Reading a nanobody interface through its mutants

The target is a cytoplasmic protein from Enterobacteriaceae, or possibly one domain of it: MNYPGNEELRMDIARLANDVNELHQRIKLLEQKYRWDSDSLVHGLAGQTLRIAEISCSTLHQQIYELDLVFSD

The starting binder is a nanobody of 117 residues: QVQLQESGGGLVQAGGSLRLSCAASGSISGIRSYGWYRQAPGKQRELVAVISRKTGSYADSVKGRFTISRDNAKNTVYLQMDSLRPEDTAVYYCNALERHIFFTNYWGQGTQVTVSS

This is the structural model for those sequences.
């Protein structure tokens, strides 16, 4: 059943799910890049911060995933 | 690991029709939805249509003209494009989202659609 507002929401959430996944992948790659870098304090702090950021993004990713599941038939 | 391969693009006159295909292969049992995006030169990629199991949803700009469908036996997603307009000219990309808690999205390489006036 298609309601005008419902279809637009479906598209918005599908779009958002893709965007969150791509952001999550970018954060993962950056965390991996600096996780193994022990040359400087700044790089080490960046790696630690990126690990925390990746965890936060995974929570966001899960929340958007659960919302996207509402539109599964 | 999922691979997506688009086909069916080409040059068509305004008012004409094209059917795009997206063949999915690899570890596809985990895919929850497929979508078609398009990107015109100088513009951001935009979502055109999305399908979960059965129900398609569409951007306003293509409603009534485009139909997304899937054939699970062939692991193929289709975009039937009717009443094509010059503004539909773009590279069309197939997209898939996994059902897993940390979604991995997959993209095809794209197929060019050119609509001449």
């Amino acid at each position: 059943m298609n309601y005008p507002g419902n279809e637009e929401l479906r598209m918005d959430i599908a779009r958002l799910a893709n965007d969150v996944n791509e952001l999550h992948q970018r954060i993962k790659l950056l965390e991996q890049k600096y996780r193994w870098d022990s040359d400087s304090l700044v790089h080490g702090l960046a790696g630690q911060t990126l690990r925390i950021a990746e965890i936060s993004c995974s929570t966001l990713h899960q929340q958007i995933y659960e919302l996207d599941l509402v539109f599964s038939d | 690991q999922v691979q997506l391969q688009e086909s069916g693009g080409g040059l068509v006159q305004a008012g004409g029709s094209l059917r795009l295909s997206c063949a999915a292969s690899g570890s596809i049992s985990g895919i929850r939805s497929y979508g078609w995006y398009r990107q015109a030169p100088g513009k951001q990629r935009e979502l055109v249509a999305v399908i979960s199991r059965k129900t398609g949803s569409y951007a306003d700009s293509v409603k009534g003209r485009f139909t997304i469908s899937r054939d699970n036996a062939k692991n193929t997603v289709y975009l039937q494009m009717d009443s094509l307009r010059p503004e539909d000219t773009a590279v069309y990309y197939c997209n898939a989202l996994e059902r897993h808690i940390f979604f991995t999205n997959y993209w095809g390489q794209g197929t060019q659609v050119t609509v001449s006036s």

The site is a largely helical surface. The binder's CDR2 lies near target E7, R10 and M11 and a tail ending in D73, while CDR3 reaches target N18, N21, H61 and Y65. Numbering runs sequentially along each chain, without an antibody scheme. Every structure and binding outcome here is a computed prediction, and none is measured.

Each mutant is compared with the parent, the best design so far. Substitutions are always in the binder, and the residues they touch belong to the target.

In the starting design, Y58 hydrogen-bonds to E7 through its backbone, and T104 grazes N21 and Q25. Would Y58I/T104Y be a stronger or a weaker candidate for binding? Neither; it is predicted to be about equivalent. Y104 rests against Q25, while I58 loses the bond to E7. The changes may offset each other, or both may matter little. The parent stays.

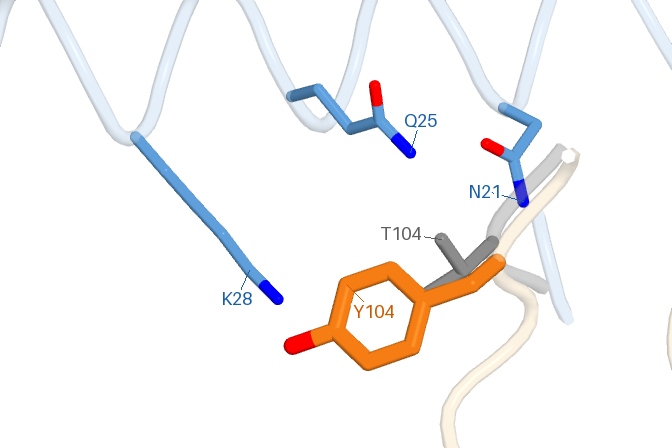
T104Y beside target N21, Q25 and K28, with the old side chain gray, the new one orange and target residues blue. The close-ups each come from a single predicted structure, whose polar contacts are dashed; some don't hold up in repeat predictions, and the text doesn't count them.

T55 hydrogen-bonds to D73, and F102 lies against target H24 and S58. Is T55S/F102P predicted to strengthen or weaken binding? Neither; it stays about the same. Serine retains a hydroxyl and the bonds to D73, and also touches M1. Proline makes only glancing contacts, suggesting that the ring at 102 is dispensable here.

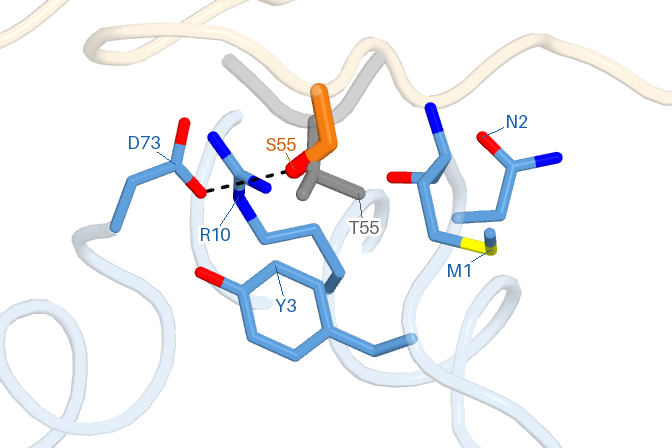
T55S with target M1, Y3, R10 and D73.

V50 sits against R10 and A14, and the backbone of R99 bonds to Y65. Tell me if V50T/R99P compromises binding. Yes, predicted binding suffers, and no reliable placement emerges. Threonine adds polarity to a nonpolar contact, and proline restricts the loop and removes a backbone NH. Either could be responsible.

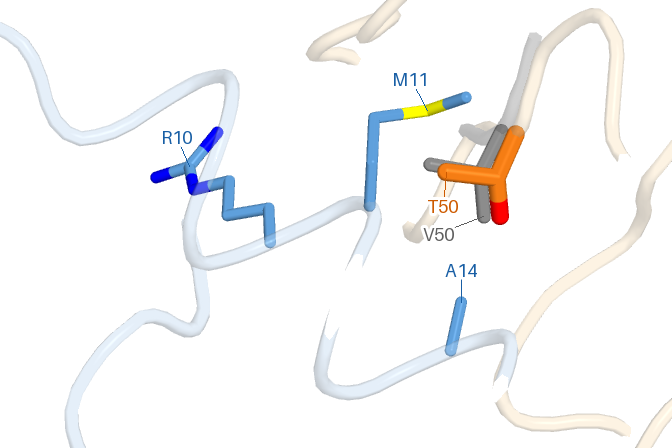
V50T with target R10, M11 and A14.

T55 bonds to D73, and N105 to N18, N21 and E22. In what direction, if any, would T55D/N105G move binding? The prediction stays put. D55 loses its hold, as might be expected of one acid near another. G105 bonds through its backbone to N21 and Q25, and binder W107 settles against E22. The asparagine side chain appears replaceable.

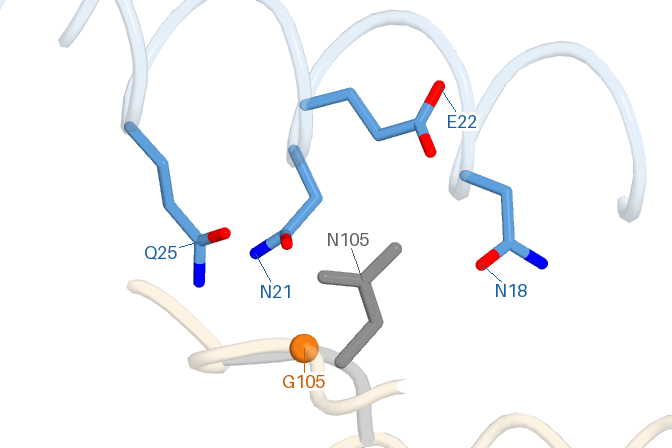
N105G with target N18, N21, E22 and Q25.

S52 hydrogen-bonds to R10 and the backbone of F71, while I101 only brushes Q62. Would S52R/I101S be a stronger or a weaker candidate? Stronger, by prediction, and it becomes the parent. R52 forms a salt bridge with D68 and lies against F71, despite the nearby positive charge of R10. Binder T55 engages D73 more closely, though binder R53 and K54 each give up a bond to it. S101 still hardly touches Q62, so arginine's reach is the likelier explanation, although the substitutions are not separated.

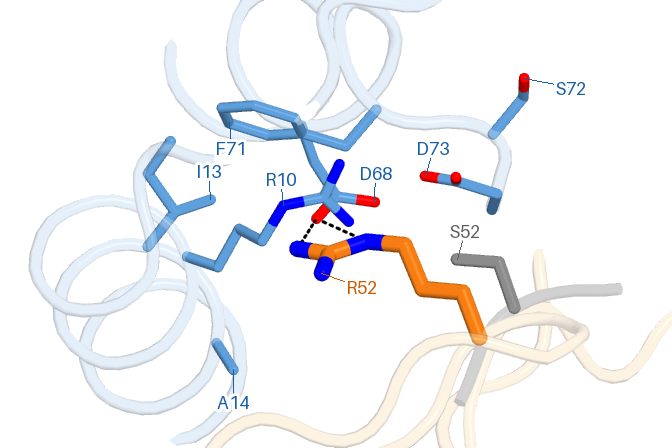
S52R with target R10, D68, F71 and D73.

R32 has a salt bridge to D68 and bonds to the backbones of D68 and F71, while N105 bonds to N18 and N21. Is R32K/N105E predicted to strengthen or weaken binding? To weaken it greatly, with no dependable bound arrangement. Lysine keeps the charge but lacks arginine's branched hydrogen-bonding group. Glutamate brings a longer, negative side chain near target E22, which may be the greater difficulty.

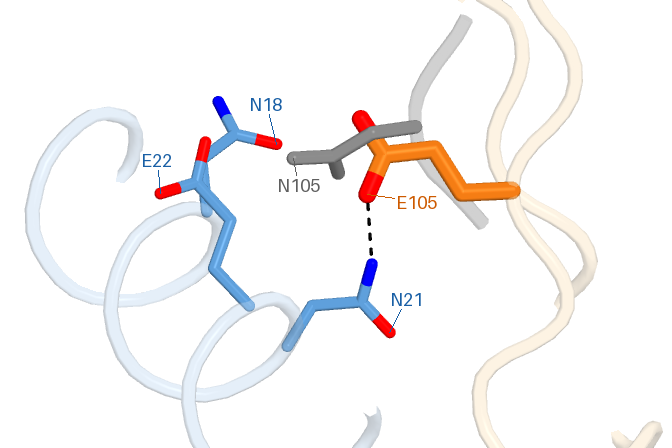
N105E with target N18, N21 and E22.

T104 skims N21 and Q25, next to N105 and its bonds to N18 and N21. Tell me if T104R/N105S compromises binding. No, predicted binding is intact, though no better. S105 preserves the bonds to both asparagines, and R104 scarcely reaches N21. A small hydroxyl seems sufficient at 105, and 104 appears peripheral.

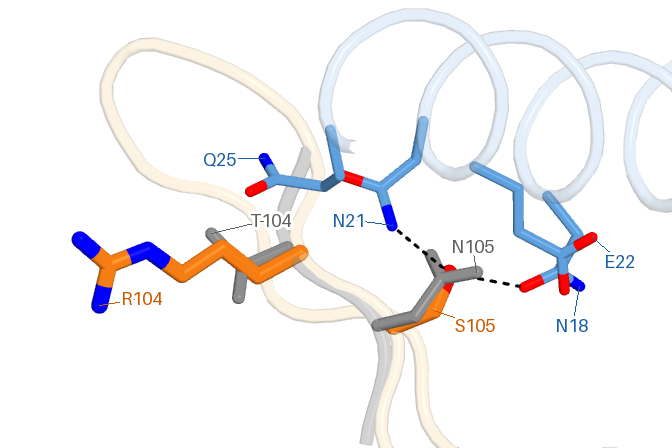
T104R/N105S with target N18, N21, E22 and Q25.

R52 contacts D68 and F71, and the backbone of Y58 bonds to E7. Which way, if any, would R52S/Y58K move binding? Downward, in the prediction. S52 bonds to R10 again, but the salt bridge is gone and binder T55 loosens its grip on D73. K58 keeps the backbone bond to E7. That points toward the loss of arginine, with Y58K still a possible contributor.

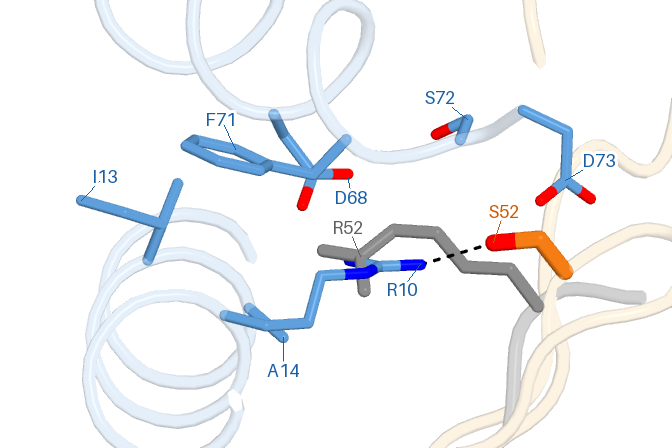
R52S with target R10, D68, F71 and D73.

S57 rests on M11, and F103 nestles among A17, N21, H61, Y65 and D68. Would S57Y/F103L be a stronger or a weaker candidate? Much weaker, the modelling suggests, and it finds no convincing fit. Tyrosine may crowd the helix at M11, while leucine may be too small to replace a broad ring between the helices.

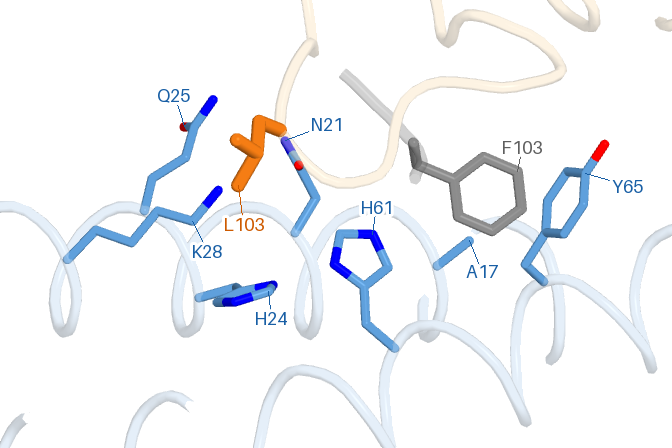
F103L, laid onto the parent's pose, with target A17, N21, H61 and Y65.

K54 lies against D73 and shares a backbone bond with it, while N105 engages N18 and N21. Is K54R/N105H predicted to strengthen or weaken binding? To weaken it. R54 is left almost out of touch with D73. H105 bonds to N18 but not N21, and binder F103 and W107 lose their bonds to H61 and E22. Larger side chains may unsettle both loops.

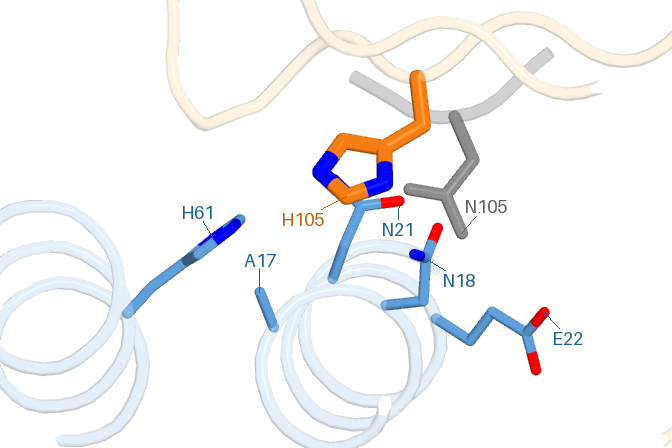
N105H with target N18, N21, E22 and H61.

S57 touches M11, and R99 now both bonds to and leans on Y65. Tell me if S57L/R99I compromises binding. Yes, predicted binding falls sharply, leaving no trustworthy complex to inspect. Leucine, like tyrosine, may be too bulky at 57. Isoleucine branches close to the backbone and may be unable to lie along Y65 as arginine does.

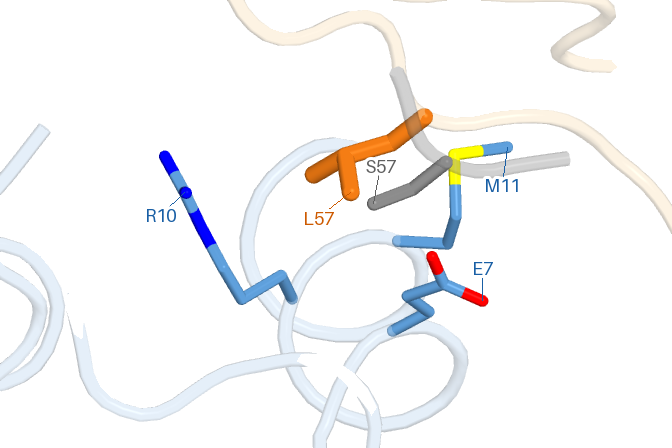
S57L with target E7, R10 and M11.

R32 holds D68 and the backbone of F71, and N105 holds N18 and N21. Which way, if any, would R32Y/N105S move binding? Predicted binding stays level. Y32 gives up the salt bridge and stacks against Y65, while S105 bonds to N18 and touches N21. Aromatic packing apparently can replace the charge at 32.

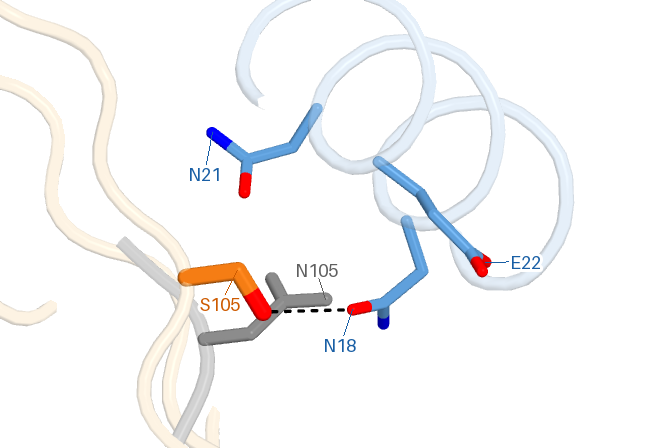
N105S with target N18, N21 and E22.

The parent still has R32 on D68 and F71, and F102 against target H24, S58 and H61. Would R32S/F102N be a stronger or a weaker candidate? Weaker, as modelled. S32 only grazes Y65, N102 makes faint contact with Q25 and K28, and binder T55 loses contacts with D73. Since proline was tolerated at 102, the likelier cost is that serine supplies neither a salt bridge nor a ring at 32.

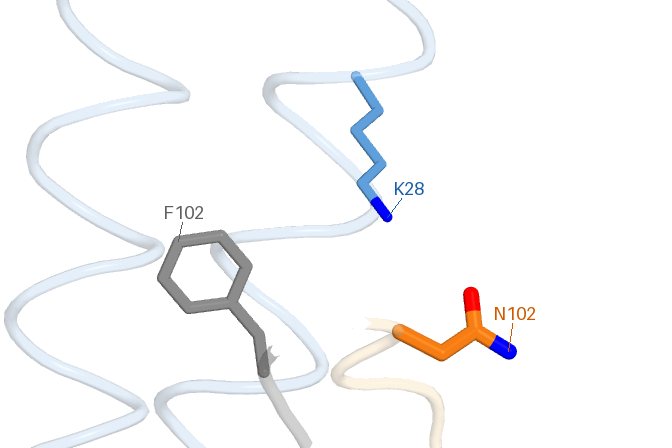
F102N near target K28, with the parent laid onto the mutant's pose.

L97 lightly touches A17 and N18, and R99 lies on Y65. Is L97F/R99E predicted to strengthen or weaken binding? To weaken it severely, and its position on the target is uncertain. Phenylalanine may not fit against the helix, and glutamate reverses the charge near a helix that already carries acidic D68.

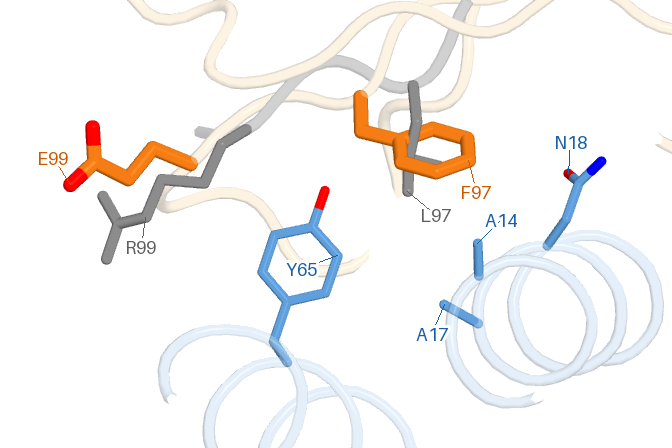
L97F/R99E with target A14, A17, N18 and Y65.

K54 meets D73 backbone to backbone, and F103 sits among A17, N21, H61, Y65 and D68. Tell me if K54S/F103W compromises binding. It doesn't; predicted binding strengthens, and this is the new parent. S54 keeps the backbone bond, so that bond needs no lysine. W103 lies against target H24 and S58, which binder F102 vacates, and its backbone bonds to N21 and Q25. Binder W107 also meets N18. The larger ring may cover this surface better, but the gain belongs to the pair.

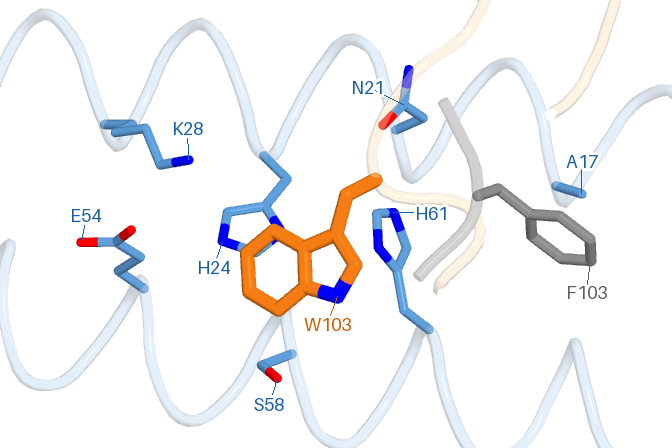
F103W with target N21, H24, S58 and H61.

S57 rests against E7 and M11, and the backbone of Y58 bonds to E7. Which way, if any, would S57G/Y58E move binding? Steeply downward, by prediction. The binder shifts: G57 hardly meets M11, the backbone of E58 bonds to R15 instead of E7, and binder L47 leaves M11. Glycine may loosen the strand, and glutamate may be repelled by target E7 and E8.

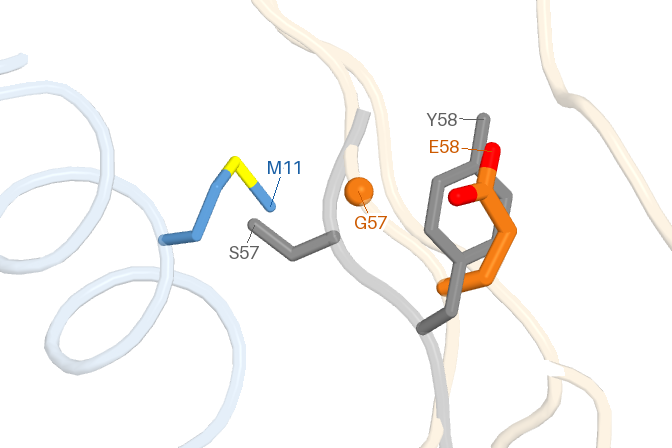
S57G/Y58E near target M11, with the parent laid onto the mutant's pose.

R99 leans on Y65, and N105 bonds to N18 and N21. Would R99Y/N105A be a stronger or a weaker candidate? Far stronger, in the prediction, and it takes over as parent. Y99 lies against both H61 and Y65, while A105 simply rests on N21. Binder Y37 picks up a bond to N18, V50 meets M11, and R32 trades its bonds to the target backbone for contact with Y65. Earlier mutants with small residues at 105 were neutral, so a ring meeting the target's rings is the likelier source of the gain, though that remains an inference.

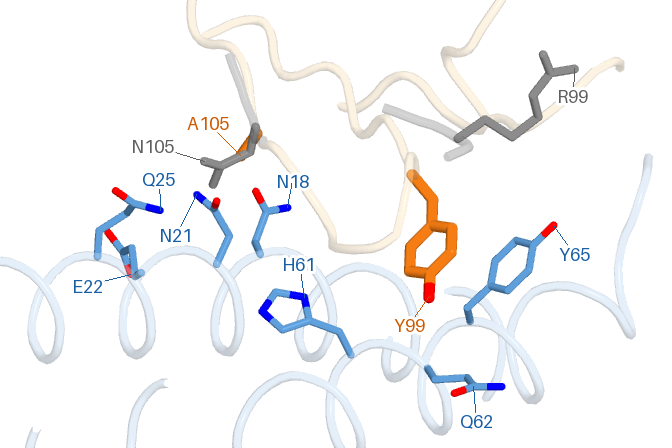
R99Y/N105A with target N18, N21, H61 and Y65.

S54 bonds to the backbone of D73, and Y99 spans H61 and Y65. Is S54G/Y99K predicted to strengthen or weaken binding? To weaken it substantially. G54 has no lasting contact, K99 reaches Y65 but not H61, and binder R52 loses contacts with R10. Added flexibility in CDR2 and the missing ring in CDR3 could both contribute. The parent stays.

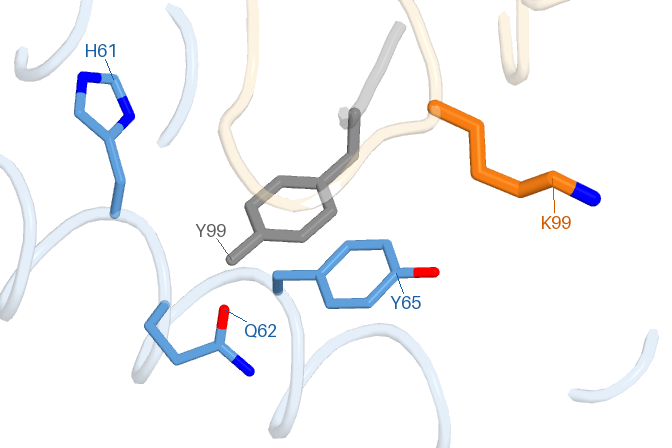
Y99K with target H61, Q62 and Y65.

The best design carries S52R/K54S/R99Y/I101S/F103W/N105A and is predicted to bind far better than the start, with a confidently modelled interface. In that complex, W103 sits among target A17, V20, H61, I64, Y65 and D68, a different placement from the one seen when it was introduced. The sequence is: QVQLQESGGGLVQAGGSLRLSCAASGSISGIRSYGWYRQAPGKQRELVAVIRRSTGSYADSVKGRFTISRDNAKNTVYLQMDSLRPEDTAVYYCNALEYHSFWTAYWGQGTQVTVSS

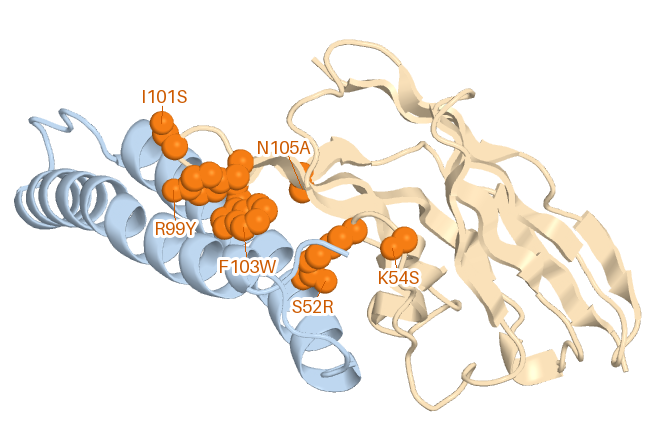
The final complex, with the target pale blue, the binder pale orange and side chains that differ from the start as orange spheres.

What does this target want? The predictions favor aromatic side chains in CDR3, with tyrosine at 99 against target H61 and Y65 and tryptophan at 103 between the helices. They favor arginine at 52 reaching target D68, and arginine or tyrosine at 32 against D68 or Y65. Binder positions 53 to 55 hold target D73 largely through the backbone, with serine suiting 54. Position 105 is best kept small and 57 kept as serine, while V50 and L97 provide modest nonpolar contacts along the target helix. Position 104 is permissive.

The predictions discourage bulk or glycine at 57, glutamate at 58, 99 or 105, histidine at 105, glycine or arginine at 54, and giving up the rings at 99 and 103. Because substitutions come in pairs, each of these warnings shares its evidence with another change.